The target is a type-4 uracil-DNA glycosylase from Hyphomicrobiales.

Target sequence: MGKPFMVRAGQLLDRMLKAIGLDRSQVYIANVVPWRPPGNRTPTPQEIAICRPFIERQIELAAPEILVCLGGASTEALLAAKGGILKVRGRWFSYPSGDRTVRALATLHPAYLLRQPLQKRPAWQDFMALRRALDGKT

Starting minibinder sequence: MSWSEIYRIPMGVILREFRRIKRRKGIKIVLIFFDDGMSPSEALALADDILEDMKDSEDFEEVRELLKESLRRIEEND

A model of the two together, with the target as the first chain:
């Protein structure tokens, strides 16, 4: 237990990506708000709004085959999904990006999985669906 | 006081991400999350270093235009 909790969450994510055959050169990982506000608080709707054009441009520049939103906050911010992450995980969305439409998948945040191990099975099902979509099967 | 000062936006951190993406090839997926990013002091220190190196770049101007767009959207809706 000597590692910070977020290091352990990142390691879990890395293992899940490796398990579906993705290496780090194929994956771009981005934070919606790439810094912490003073007082270590959750970003406000205004802070998210001011950062939205930046994250939208990052996605456009990366030009991915698939966008994956990890956790309820990022899913709501980028996909406008309602109902909470447990209801929307595993669902596919259309994300407009420049002149393209990108398929988007909502799934659970790896930090949540460390706290709720029973949710690893649904999250793994989402990662298998991601692999199948990358292979052209869904 | 500019919006970047009010919201403490470390523009250099954003510029670094733009450069990182533009240099990458073969990205298949983008993963988006909220995480504990760097602290405000770490972000500002990094941003100052990057801004000194990139102040005249086309990427800097692009990020400035995206900030103007963001502020315009906020004013129209709030």
């Amino acid at each position: 237990m000597g590692k910070p909790f977020m290091v352990r969450a990142g390691q879990l994510l890395d293992r899940m990506l490796k398990a579906i055959g993705l290496d780090r050169s194929q994956v771009y990982i981005a934070n919606v708000v790439p810094w912490r506000p003073p007082g270590n608080r959750t970003p406000t709707p205004q802070e998210i709004a001011i950062c939205r054009p930046f994250i939208e441009r990052q996605i456009e520049l990366a030009a991915p085959e698939i966008l994956v939103c990890l956790g309820g906050a990022s899913t709501e911010a980028l996909l406008a999904a309602k109902g909470g992450i447990l209801k929307v995980r595993g669902r596919w969305f259309s994300y407009p990006s420049g002149d393209r439409t990108v398929r988007a998948l909502a799934t659970l945040h790896p930090a949540y999985l460390l706290r709720q191990p029973l949710q690893k099975r649904p999250a793994w099902q989402d990662f298998m669906a991601l692999r199948r979509a990358l292979d052209g099967k869904t | 006081m500019s919006w970047s000062e009010i919201y403490r936006i470390p523009m250099g951190v954003i510029l670094r991400e733009f450069r990182r993406i533009k240099r990458r090839k073969g990205i298949k997926i983008v993963l988006i999350f909220f995480d504990d990013g760097m602290s405000p002091s770490e972000a500002l220190a990094l941003a100052d270093d990057i801004l000194e190196d990139m102040k005249d770049s086309e990427d800097f101007e692009e990020v400035r235009e995206l900030l103007k767009e963001s502020l315009r959207r906020i004013e129209e809706n709030d």

Every structure and outcome here is a computed prediction, and none comes from a binding measurement.

## Variant 1: D35E and L66F

The binder's loop residue D35 hydrogen-bonds through its backbone to target N31, and L66, in its third helix, rests against target F54 and R57. With D35E and L66F, the design is predicted to bind much worse. No reliable complex emerges, so the effect of either larger side chain is unclear.

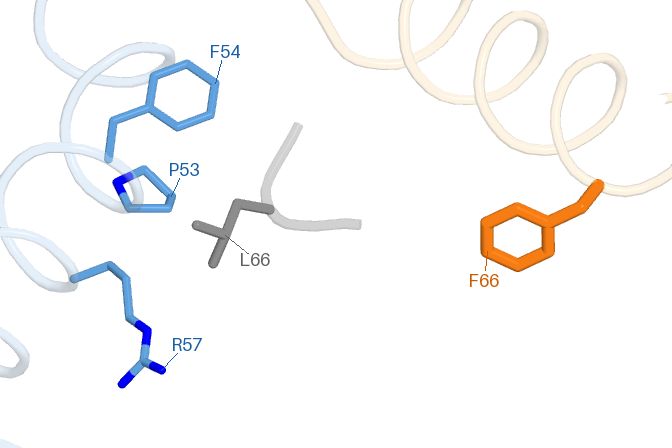
L66F overlaid on the parent's pose near target P53, F54 and R57, with the old side chain gray, the new one orange and target residues blue. Only one of the repeated predictions is pictured each time, with dashes for its possible hydrogen bonds; the text follows the consensus of the predictions, so the two can differ.

## Variant 2: F33M and L66F

F33M accompanies L66F this time. On the binder's strand, F33 contacts target I29, A30, N31, L70 and H109. The pair is a far poorer predicted binder, with no dependable pose. Flexible methionine may replace a flat ring badly, but L66F could account for both results so far.

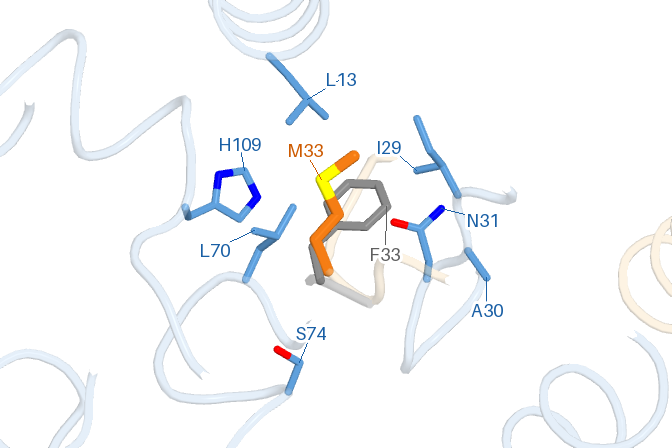
F33M near target I29, L70 and H109.

## Variant 3: F18G and I21V

F18G and I21V shrink side chains in the first helix. F18 covers target R57, Q58 and L61, while I21 meets target Y28, Q58, L61 and A62. Predicted binding is much worse, and the binder's placement becomes uncertain. Both substitutions remove hydrophobic surface, and glycine may also loosen the helix.

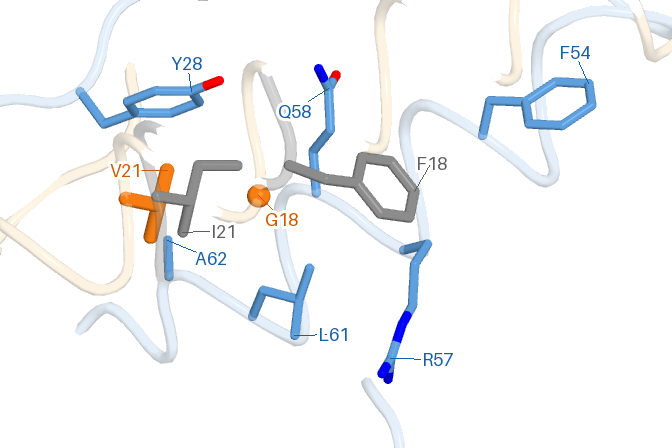
F18G and I21V near target Y28, R57, Q58 and L61.

## Variant 4: E17F and R73Q

E17F replaces a first-helix hydrogen bond donor's partner: E17 pairs with target Y28. R73Q alters a third-helix residue that touches target P53 and forms a salt bridge with target E56. This variant is predicted to bind far worse. There is no trustworthy pose to inspect, though neither new residue can reproduce the original polar interaction.

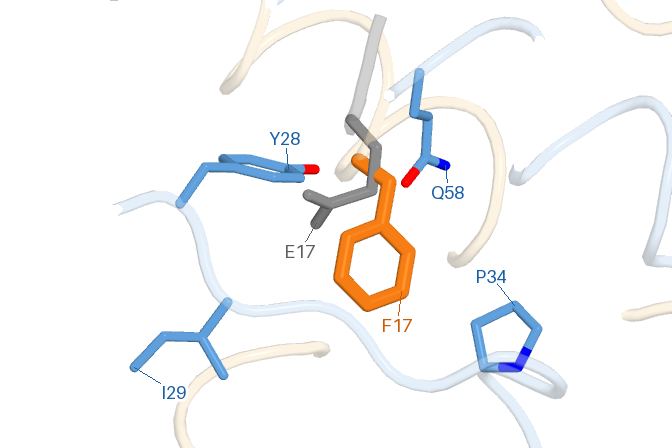
E17F near target Y28 and Q58.

## Variant 5: I9M and M38A

I9M changes a first-helix residue lying against target W35 and I50, and M38A trims a loop residue whose backbone bonds to target R36. Predicted binding is about the same, so the parent sequence stays. M9 keeps W35 but loses I50. A38 retains the backbone bond, which probably explains why the smaller residue is tolerated.

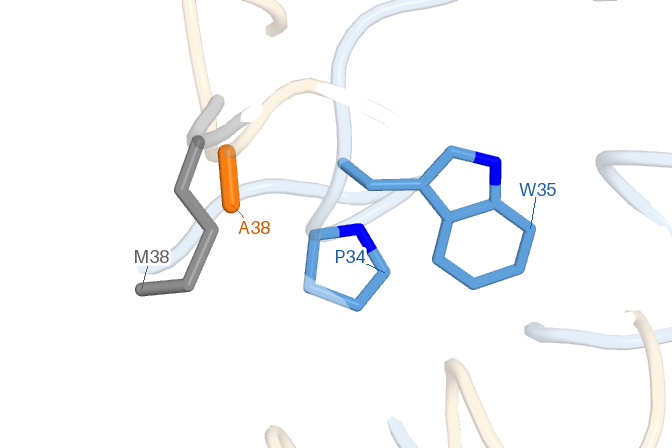
M38A near target P34 and W35.

## Variant 6: E17V and F34W

E17V removes the hydrogen bond to target Y28. F34W enlarges a residue just past the strand that contacts target V32, I48, A73, S74 and A77, with a backbone bond to H109. The variant is an essentially equal predicted binder and is not carried forward. V17 touches target Q58, while W34 reaches target P43 and hydrogen-bonds to N31 and H109. New contacts may offset the lost ones.

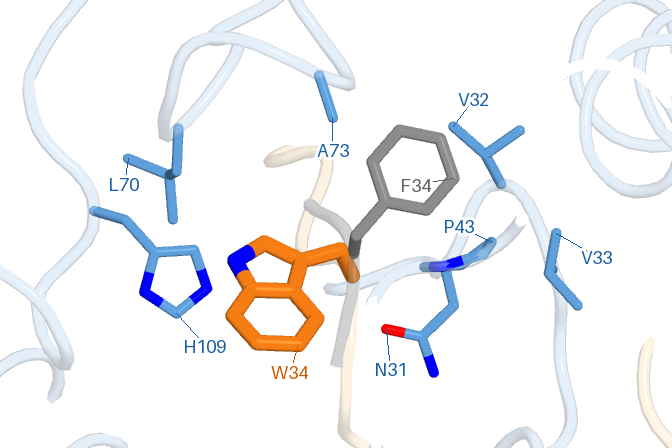
F34W near target N31, P43 and H109.

## Variant 7: F33L and S70E

F33L removes the ring beside target I29 and L70. S70E changes a third-helix serine that sits against target I50 and P53 and bonds to the backbone of A49 and I50. The design is predicted to bind much worse, and its position on the target is unresolved. Leucine may underfill its site, or glutamate may be too long for such close quarters.

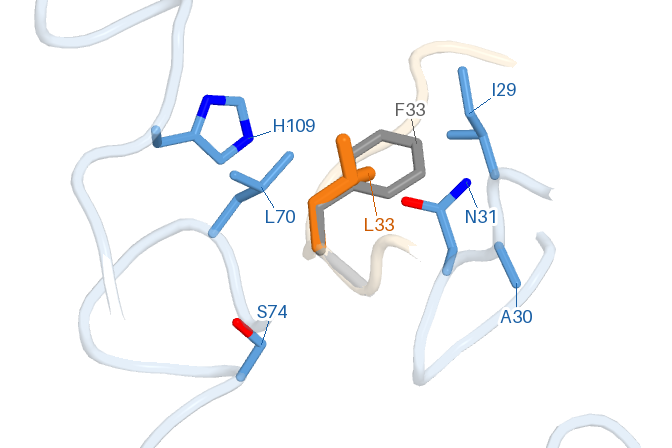
F33L near target I29, L70 and H109.

## Variant 8: R24Q and G26S

R24Q and G26S lie in the loop before the binder's strand. Binder R24 hydrogen-bonds to the backbone of target R24, S25 and V27, while G26 only grazes target S25 and Q26. The result is a much better predicted binder and becomes the parent sequence.

Q24 keeps the bonds to target R24 and V27, and S26 takes up one to the backbone of target S25. Small, neutral polar groups plausibly suit this exposed backbone, and serine may steady the loop, but the two contributions cannot be separated.

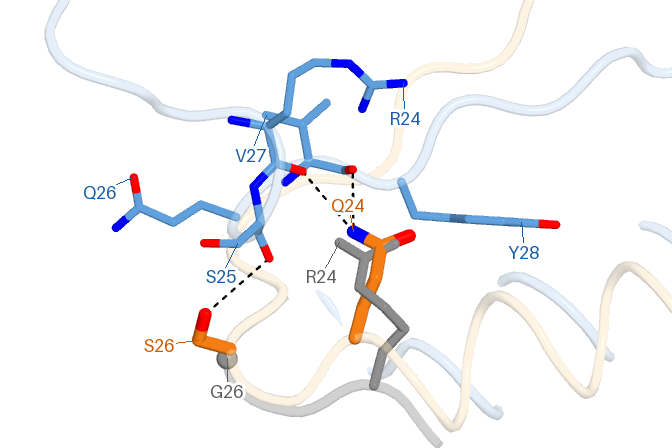
R24Q and G26S near target R24, S25 and V27.

## Variant 9: F18W and E62R

F18W enlarges the ring over target R57, Q58 and L61, and E62R reverses a third-helix charge that forms a salt bridge with target R57. This variant is predicted to bind worse than its parent. W18 keeps the same neighbors, but R62 puts a positive charge beside target R57, making repulsion the likelier cause.

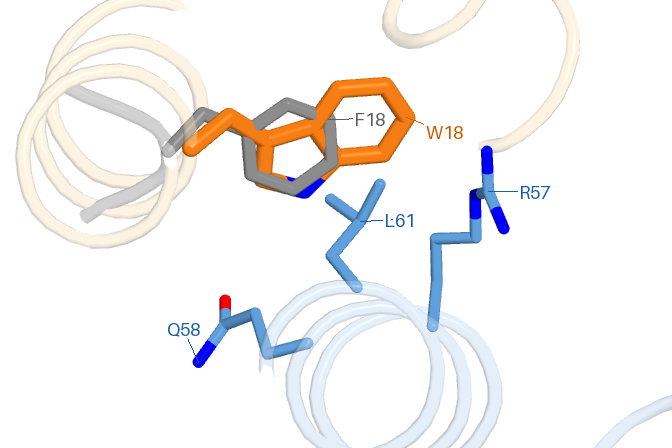
F18W near target R57, Q58 and L61.

## Variant 10: E17Q and I27M

E17Q neutralizes the residue that bonds to target Y28 and now also touches Q58. I27M changes a loop residue nestled against target Y28 and A62. Predicted binding is far worse. Q17 bonds to target Q58 instead, and M27 leaves A62 for target Q26 and V27 while keeping Y28. Since variant 6 tolerated losing the Y28 bond, methionine's fit is the stronger suspect.

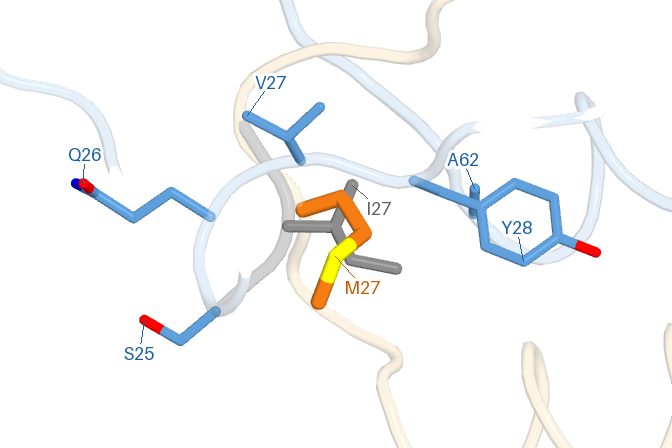
I27M near target Q26, V27, Y28 and A62.

## Variant 11: E17S and V30A

E17S shortens the side chain at target Y28 and Q58, while V30A trims a strand residue set among target Y28, P64 and L67. Together they give a much poorer predicted binder. S17 scarcely reaches its former partners. A30 keeps its backbone bonds to target I66 and V68 but loses Y28 and L67, suggesting that strand pairing needs side-chain packing to support it.

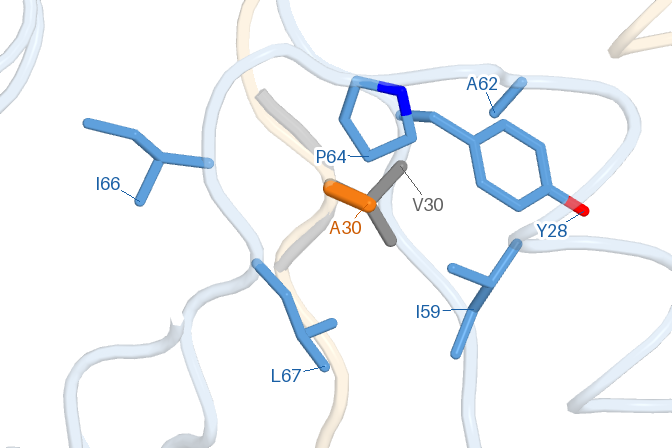
V30A near target Y28, P64 and L67.

## Variant 12: I21M and F33Y

I21M alters the contact with target Y28, Q58, L61 and A62, and F33Y adds a hydroxyl to the ring beside target I29, A30, N31 and L70. The design is predicted to bind much worse. Both residues keep their neighbors, and Y33 adds target H109, so the local contacts offer little explanation. Burying a hydroxyl may be costly, and binder V13 and I14 also lose target W35.

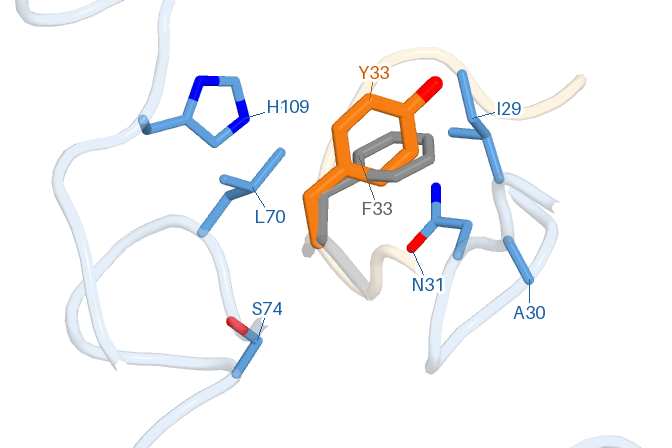
F33Y near target I29, L70 and H109.

## Variant 13: E62L and R73Y

E62L removes the salt bridge with target R57. R73Y replaces an arginine that, in this parent, only brushes target P53. Predicted binding is again far worse. L62 makes little contact, and Y73 leans on target A49. As in variant 9, losing the negative charge beside target R57 is a plausible cause.

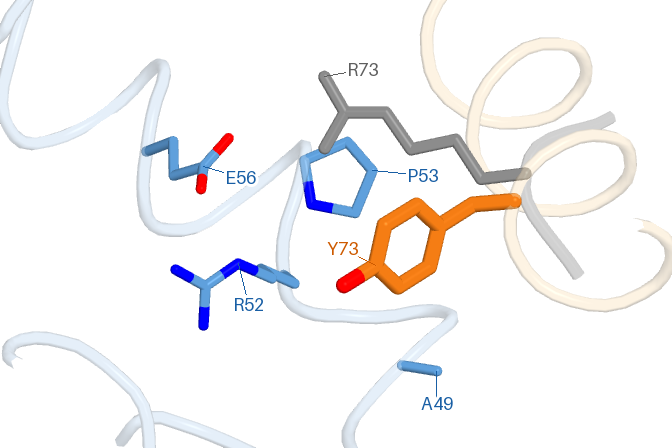
R73Y near target A49, P53 and E56.

## Variant 14: Q24W and S39W

Q24W and S39W put tryptophans into two loops. Q24 bonds to the backbone of target R24 and V27, and S39 lightly touches target R36 and N40. This is a far poorer predicted binder. W24 lies against target S25, V27 and Y28 and bonds to the S25 backbone, which binder S26 no longer does; W39 meets target R36. The bulk may disrupt the loop's hydrogen bonds.

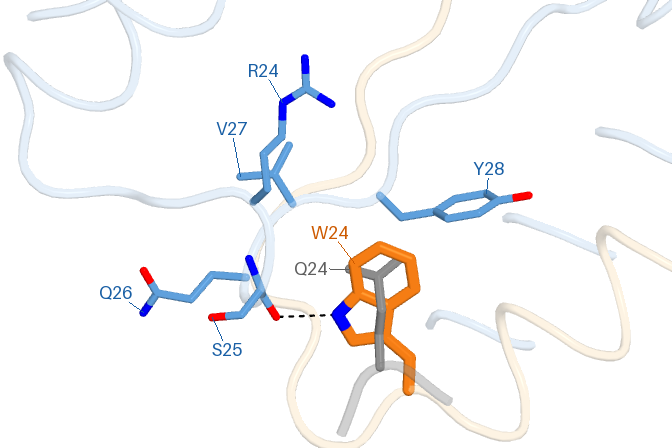
Q24W near target S25, V27 and Y28.

## Variant 15: I32Q and S70V

I32Q changes a strand residue surrounded by target I55, I59, L67 and L78, and S70V removes the hydroxyl bonded to the backbone of target I50. The pair is predicted to bind much worse. Q32 keeps the strand pairing and bonds to the target A30 backbone but loses I59 and L67, while V70 shifts to target P53 and F54. An amide probably suits the oily pocket poorly, and valine cannot replace serine's bond.

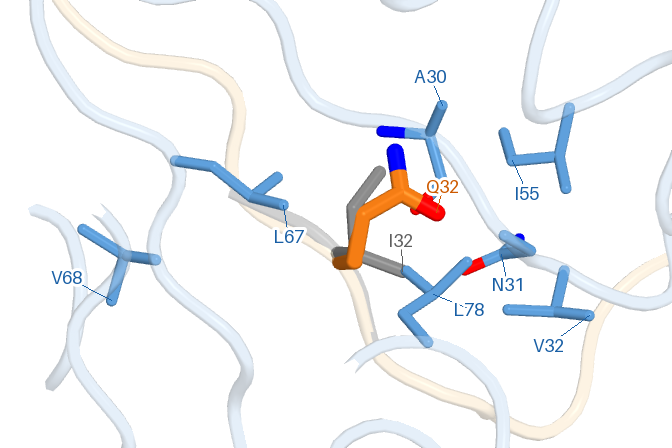
I32Q near target A30, I55, L67 and L78.

## Variant 16: K25R and D35V

K25R changes a loop residue with no consistent target contact. D35V replaces an aspartate that touches target M6 and bonds through its backbone to target N31. The variant is predicted to bind much better, and both substitutions enter the parent sequence.

R25 still has no lasting contact, while V35 settles against target P43. The first helix also adjusts: binder I6 takes over target W35 from P10, V13 and I14, and W3 reaches target Q46. Trading a charge for a compact hydrophobic group beside proline is the likelier benefit, although neither substitution is tested alone.

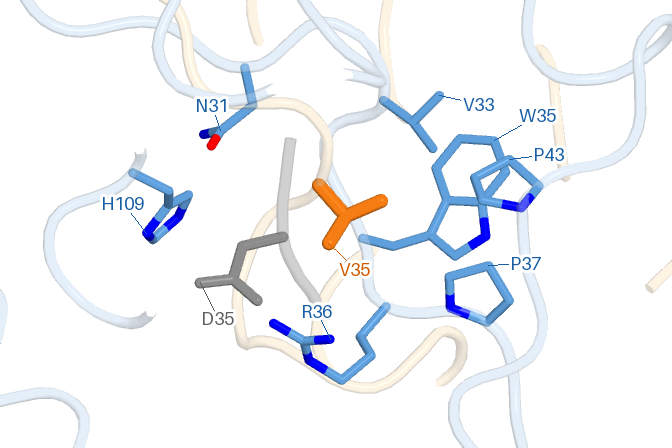
D35V near target N31, W35 and P43.

## Variant 17: W3E and V30R

W3E removes the first-helix ring touching target Q46, and V30R puts a charge among target Y28, P64 and L67. The outcome is a much poorer predicted binder. E3 has no steady contact, and the pose shifts. R30 forms a salt bridge with target E65, approaches positively charged target R131 and takes the backbone partners formerly held by binder K28. The strand seems to slip, perhaps because arginine cannot fit valine's hydrophobic site.

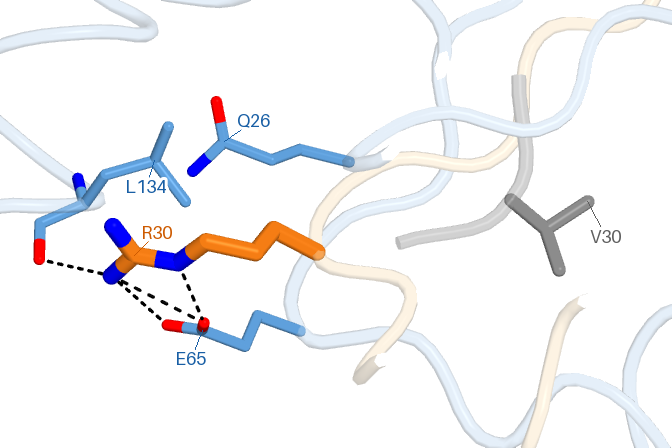
V30R near target Q26, E65 and L134, with the old binder overlaid on the new pose.

## Variant 18: F18L and D36M

F18L removes the ring resting on target L61. D36M changes a loop residue that contacts target N31, P34 and W35 and pairs with the V33 backbone. This design is predicted to bind far worse. With no credible pose, the loss cannot be assigned to the smaller helix residue or the more hydrophobic loop.

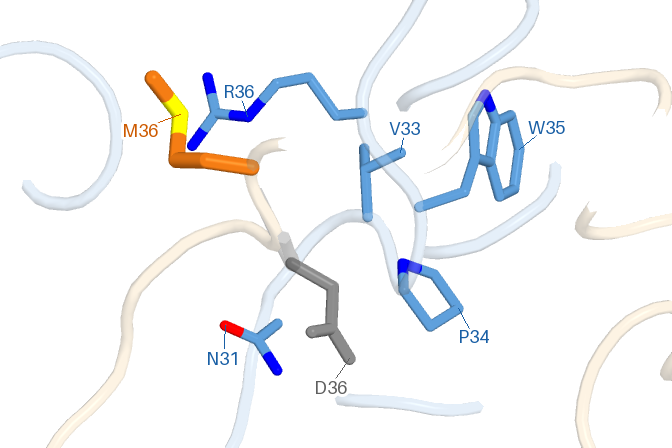
D36M overlaid on the parent's pose near target N31, P34 and W35.

## What this target wants

The best design is variant 16, carrying R24Q, K25R, G26S and D35V. It is predicted to bind much better than the starting design, with a confidently modelled interface.

Final sequence: MSWSEIYRIPMGVILREFRRIKRQRSIKIVLIFFVDGMSPSEALALADDILEDMKDSEDFEEVRELLKESLRRIEEND

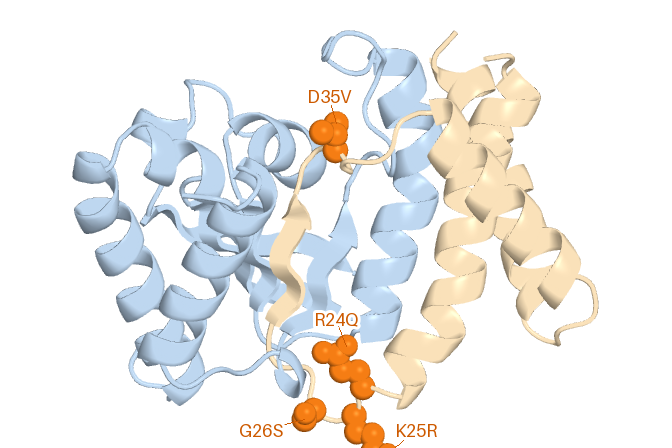
The final complex, with the target pale blue, the binder pale orange and side chains that differ from the start as orange spheres.

The predictions favor a hydrophobic binder strand, I29 through F33, paired on both edges with target backbone around Y28 to A30 and I66 to L70. They favor branched side chains at binder positions 30 and 32 and phenylalanine at 33. The flanking loops fare best with isoleucine at 27, neutral hydrogen-bonding residues at 24 and 26, an aromatic at 34 and valine at 35.

On the binder's helices, the predictions favor F18 and I21 around target L61, a negative charge at 62 facing target R57, L66 against target F54, and a small hydroxyl at 70. Positions 9 and 38 appear more forgiving.

They disfavor shrinking the strand's side chains or making them polar, adding bulk at 24 and placing positive charge beside target R57. Because every substitution comes paired with another, each of these preferences remains an inference.